Researcher: The target is a BD-FAE-like domain-containing protein from Enterococcus, possibly a single domain of it: MKILPITMEDTQNKLTVHAMGYVMDTIPEIDPNRRRPAIIICPGGGYHRLSPRESEPVAIQMLALGYQAFILQYSVDAESFYPKQLFQLAHLIRYVRQHAMEFTVDPEKIVVAGFSAVGHLT

The starting design is a 77-residue minibinder: DEELRRLYPGATLTPVILKVTTPDGEEVEIDTVIVVYAKSQEEIERKIRRWFMEEDGVKEVEVRRRPNGLILSVRLN

Where does it sit?

Modeller: All structures and binding effects here are predicted by computation, with no experimental measurement behind them. The binder's first two strands lay L18, V20, T22, V28 and I30 against a target helix bearing L86, F87, L89, A90, I93, H91 and R94. Binder W51 and F52 cover the start of that helix, and D24, E26 and E55 form salt bridges along it. Binder V35 and Y37 make backbone hydrogen bonds to the target's G119 to T122 loop.

Researcher: What does K47W do in the binder's second helix?

Modeller: It ranks far lower than the start. The lysine hydrogen-bonds to the backbone of target T122, whereas the mutant has no reliable placement. A rigid indole probably cannot stand in for that flexible, amine-tipped chain.

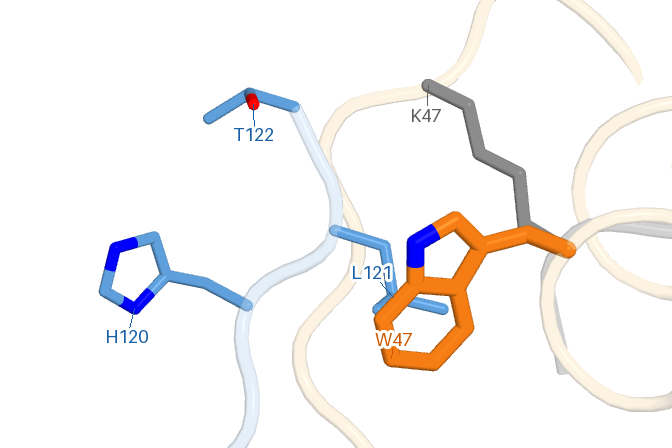
K47W beside target H120, L121 and T122, with the old side chain gray, the new one orange and target residues blue. Only one of the repeated predictions is pictured each time, with dashes for its possible hydrogen bonds; only those that persist from model to model count as bonds in the text.

Researcher: And E3D, in the first helix?

Modeller: This also ranks far lower. Binder E3 rests against target Y47 and hydrogen-bonds to target H48. Aspartate keeps the charge but may lack the reach, though the mutant's pose is too uncertain to tell.

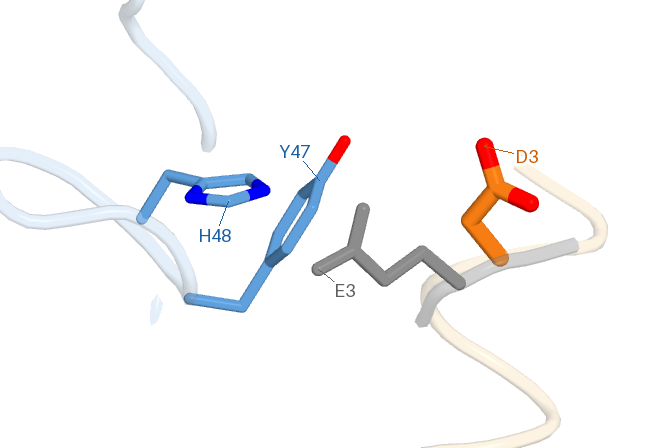
E3D near target Y47 and H48.

Researcher: How about E3I/W51F, one in each helix?

Modeller: The pair ranks far lower and cannot be placed with confidence. Isoleucine cannot make glutamate's hydrogen bond to target H48, and phenylalanine offers less surface than the tryptophan lying against target Y82, G119 and L121. Either could be responsible.

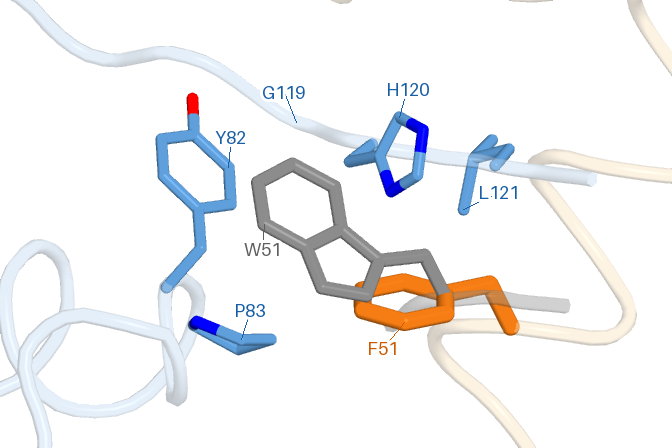
W51F among target Y82, P83, G119 and L121.

Researcher: What about I34Y/G57H, in the second strand and a loop?

Modeller: Again far lower, so the start remains the current lead. Binder I34 only grazes target G119, as binder G57 does target N13. Those slight contacts don't explain why the mutant lacks a dependable pose.

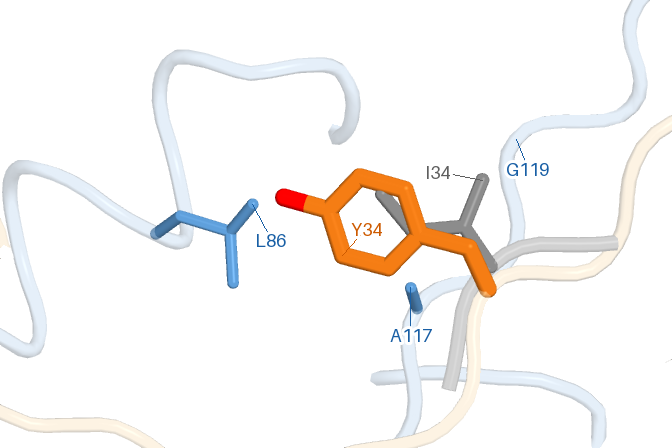
I34Y with target L86, A117 and G119.

Researcher: What happens with V35P, in the second strand?

Modeller: It ranks higher and becomes the current lead. Valine makes backbone hydrogen bonds with target G119 and L121 and leans on H120. Proline, which has no backbone NH to donate, only brushes that loop. Binder E3 and L7 also lose their packing against target Y47, and binder Y37 against target T122. The contacts don't account for the gain, though proline may hold the backbone in a useful shape.

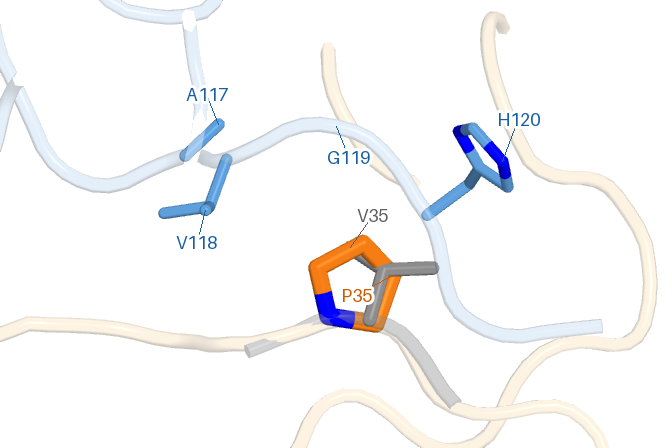
V35P alongside target A117, V118, G119 and H120.

Researcher: On that background, what does V20L/W51F do?

Modeller: It ranks far lower, with no convincing pose. In the lead, binder V20 fits against target F87 and A90, and binder W51 against target Y82, P83 and L121. Leucine may crowd one spot while phenylalanine underfills the other. Both mutants containing W51F fare badly, but neither isolates it.

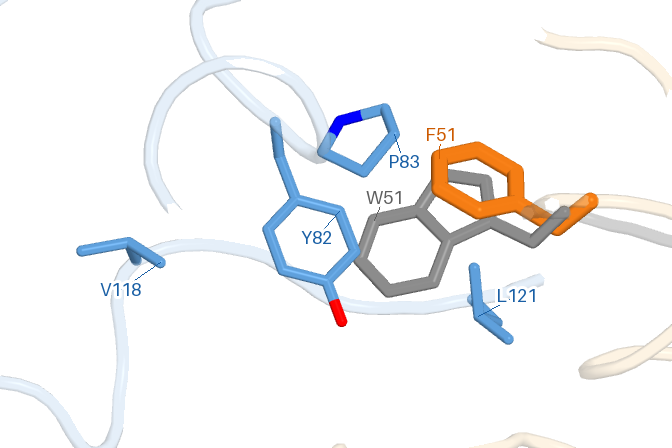
W51F with target Y82, P83, V118 and L121.

Researcher: And Y8L, in the loop after the first helix?

Modeller: That mutant ranks far lower. The tyrosine lies against target H120, and with leucine the binder's position is uncertain. A flat aromatic ring probably suits the histidine better than a branched aliphatic chain does.

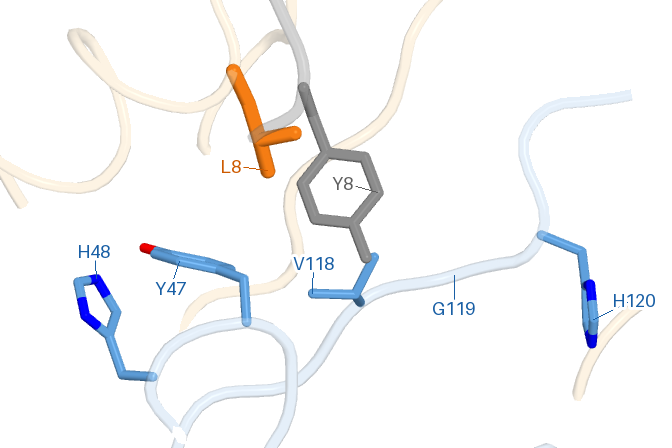
Y8L near target V118, G119 and H120.

Researcher: What about its neighbour, with L7R?

Modeller: Arginine ranks higher, so the current lead now carries L7R/V35P. Leucine just reaches target G46 and H48, and arginine just reaches target G46 and V118. No salt bridge appears to explain the gain. Perhaps a polar side chain simply suits this edge of the interface.

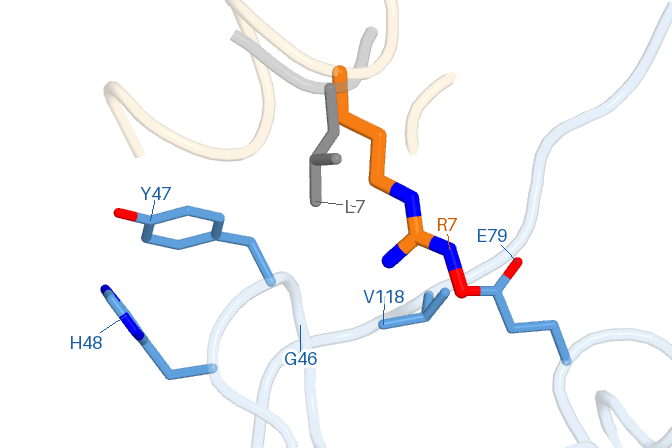
L7R near target G46, H48 and V118.

Researcher: How does R7M/E26R compare?

Modeller: It ranks far lower. Methionine finds no consistent partner. On the binder's second strand, E26 has a salt bridge to target R97 and a hydrogen bond to Q98, while its replacement only skims target R94. Binder D24 also loses its bond to target Q98. Putting a positive charge beside the target's arginines is a plausible cause, but R7M may contribute.

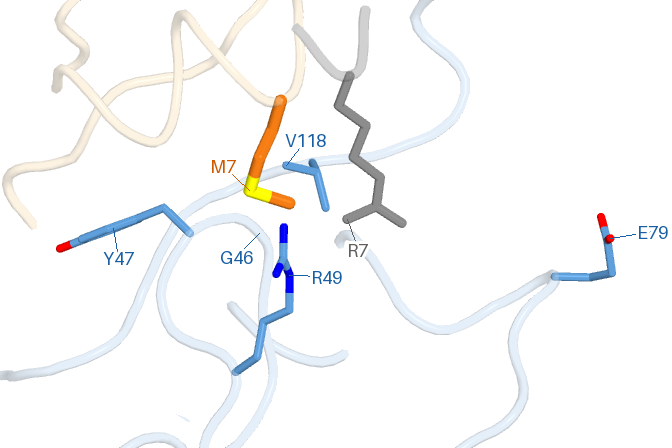
R7M with target G46, Y47 and V118.

Researcher: What does V28Y do, further along the second strand?

Modeller: Tyrosine ranks far lower. Valine nestles among target A90, I93 and R94, whereas the mutant has no trustworthy pose. A large, rigid ring probably cannot fit so close to the helix.

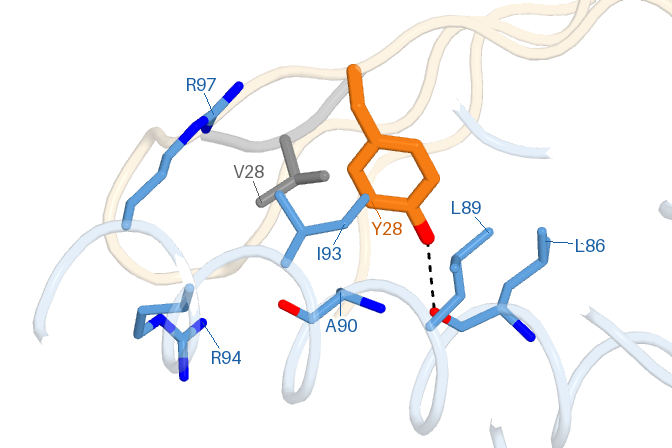
V28Y facing target A90, I93 and R94.

Researcher: And I30A, on the same strand?

Modeller: Far lower as well, and the binding arrangement is unresolved. Isoleucine covers target L89, A90 and I93. Alanine's methyl group probably leaves that hydrophobic patch unfilled.

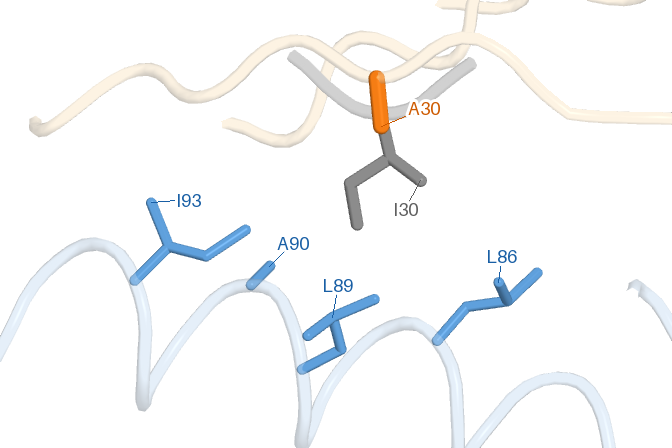
I30A facing target L89, A90 and I93.

Researcher: How does L18F fare, in the first strand?

Modeller: It ranks lower. Leucine contacts target L86, and phenylalanine reaches both L86 and F87. Binder L4 and I34 also gain packing against target S116 and A117, respectively. Extra contact evidently need not mean a better predicted fit.

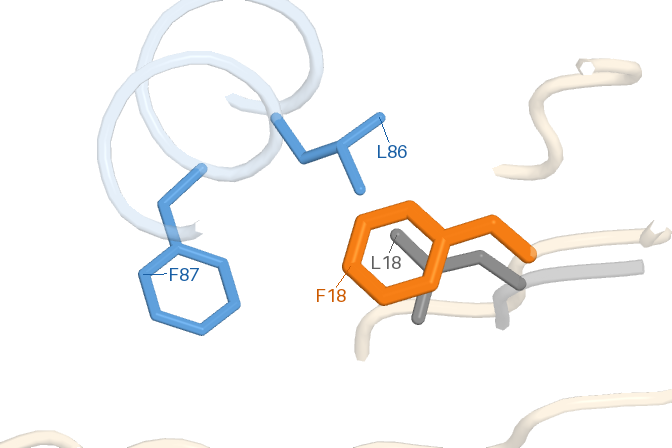
L18F beside target L86 and F87.

Researcher: And L18I?

Modeller: That too ranks lower. Isoleucine still meets target L86, now joined by binder I30, but binder V20 loses target F87 and binder R7 comes near the like-charged target R49. Since both a ring and an isomer do worse, leucine's particular shape seems to matter.

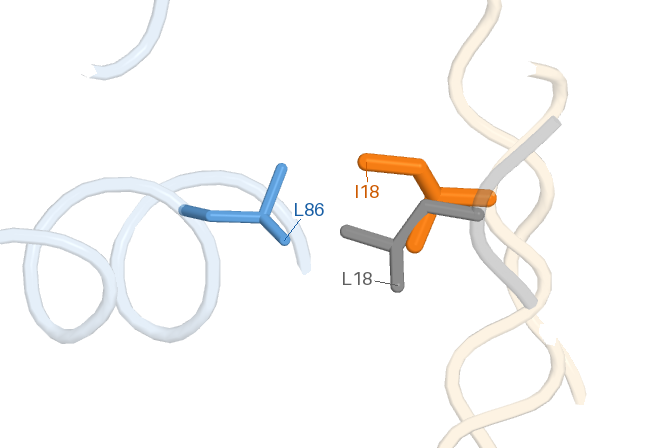
L18I beside target L86.

Researcher: What about F52V/L76M, in the second helix and fourth strand?

Modeller: Together they rank lower. Binder F52 spans target P83, L86 and F87, while valine hardly reaches P83. Methionine keeps leucine's contact with target F87 and adds N13, and binder T32 picks up target F115. The lost aromatic coverage is a likely cost, although the two effects cannot be separated.

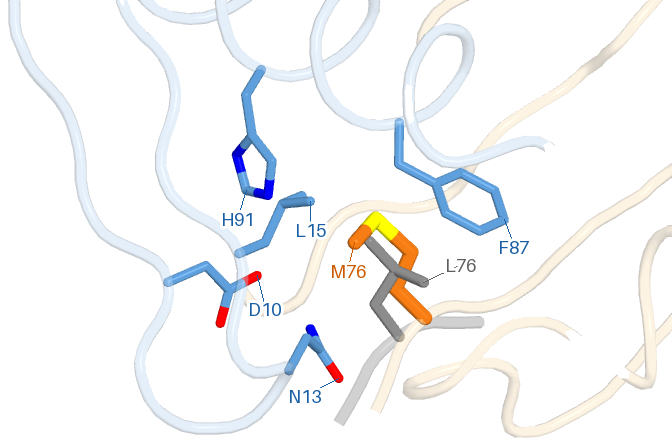
L76M near target N13, F87 and H91.

Researcher: What comes of L4F, in the first helix?

Modeller: The ranking is about the same, and the lead keeps leucine. Either side chain makes only glancing contact with target A117, so the ring seems to have little to engage.

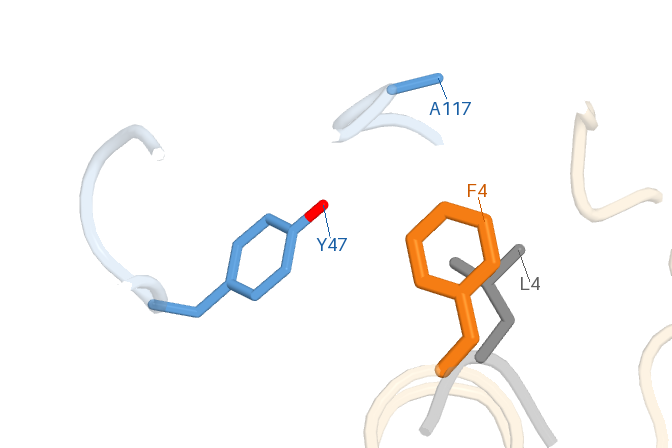
L4F near target Y47 and A117.

Researcher: Returning to the second strand, what about V28I?

Modeller: Isoleucine ranks lower. It meets target A90, I93 and R94 just as valine does, but the binder shifts. Binder T22 loses target H91, binder R7 approaches the positive target R49, and binder D56 settles against target K14. The added bulk on a branched side chain may nudge the whole interface.

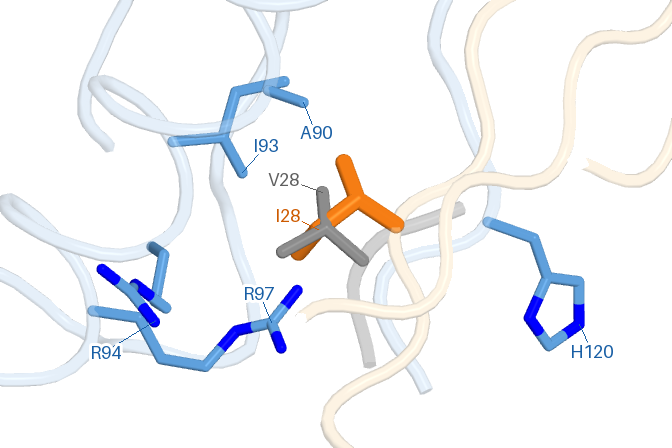
V28I facing target A90, I93 and R94.

Researcher: And L76D, in the fourth strand?

Modeller: It ranks far lower, without a credible pose. Leucine is one of several binder side chains gathered around target F87. Aspartate would put a charge against that nonpolar ring, where shedding water is probably costly.

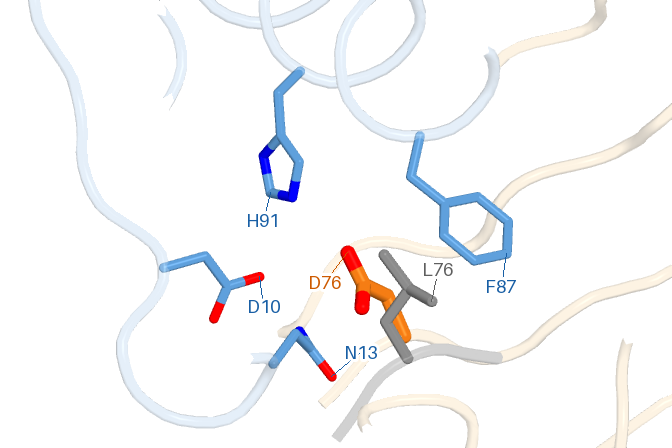
L76D near target N13, F87 and H91.

Researcher: What does T22Y/D56S do, in the first strand and a loop?

Modeller: This mutant ranks far higher and becomes the current lead. Threonine rests against target H91 and R94. Tyrosine keeps both contacts and adds hydrogen bonds to that histidine's side chain and backbone. Serine packs against target K14, where aspartate only grazes N13 and K14. Binder E26 gains a salt bridge to target R94, and binder T32 and N77 gain packing against target L86 and Q12, respectively, though binder D24 loses its bond to target Q98. The tyrosine's reach and polar tip offer an attractive explanation, but neither replacement is seen alone.

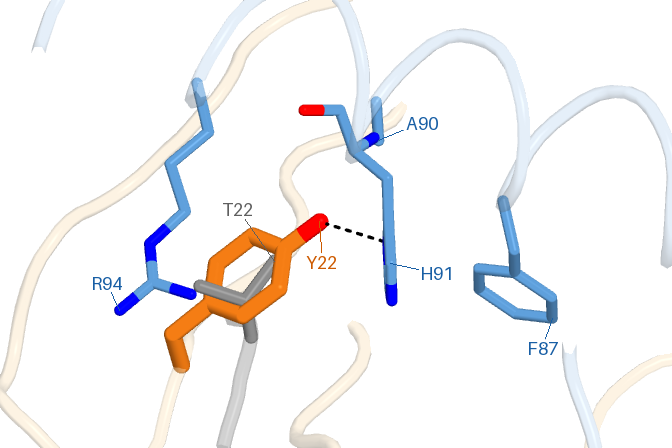
T22Y with target F87, A90, H91 and R94.

Researcher: From there, how does V28M/L76Y do?

Modeller: It ranks about level and is not carried forward. Methionine keeps valine's contacts with target A90, I93 and R94, perhaps because it can flex. Tyrosine keeps target F87 and adds N13 and H91. Elsewhere, binder Y22 takes over target A90 from V20, and binder S56 bonds to the backbone of target N13. Binder E26 loses its bond to target Q98, and binder K47 its packing against target T122. Gains and losses may cancel.

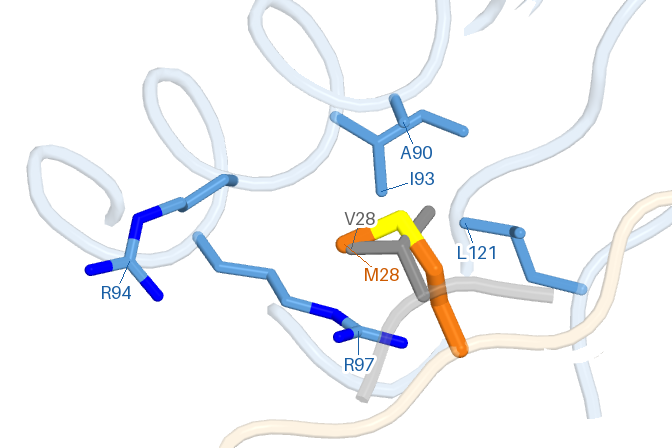
V28M facing target A90, I93 and R94.

Researcher: Which design is best overall?

Modeller: The one carrying L7R/T22Y/V35P/D56S, which ranks far higher than the start and has a confidently predicted interface: DEELRRRYPGATLTPVILKVTYPDGEEVEIDTVIPVYAKSQEEIERKIRRWFMEESGVKEVEVRRRPNGLILSVRLN

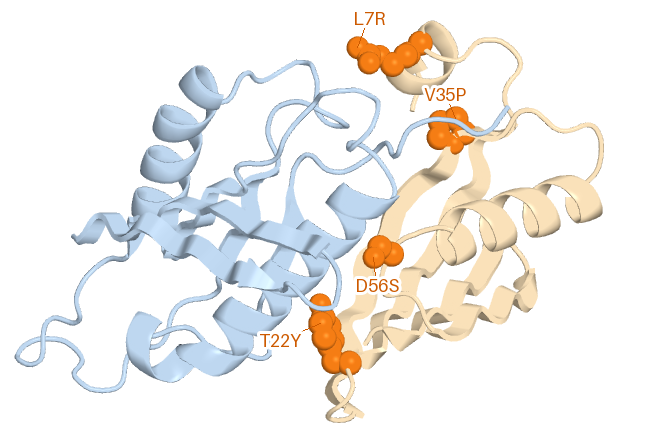
The final complex, with the target pale blue, the binder pale orange and the L7R/T22Y/V35P/D56S side chains as orange spheres.

Researcher: So what does this target want from a binder?

Modeller: The predictions favor a closely fitted hydrophobic face against the target helix: leucine at binder position 18, valine at 28, isoleucine at 30 and an uncharged, largely nonpolar side chain at 76. They also support keeping binder V20 and the aromatic W51 and F52, though only through paired replacements.

Around that face, they favor binder Y22 and S56 together, facing target H91 and K14, and probably acidic side chains opposite target R94 and R97. Along the target's terminal loop, they prefer binder Y8 for ring packing and K47 for its hydrogen bond, plus P35 and R7 for less evident reasons.

They argue against a ring at binder position 28 or 47, a negative charge at 76, shortening 3 or 30, and probably a positive charge at 26. Even isoleucine at 18 or 28 ranks lower, so shape appears to matter as well as hydrophobicity.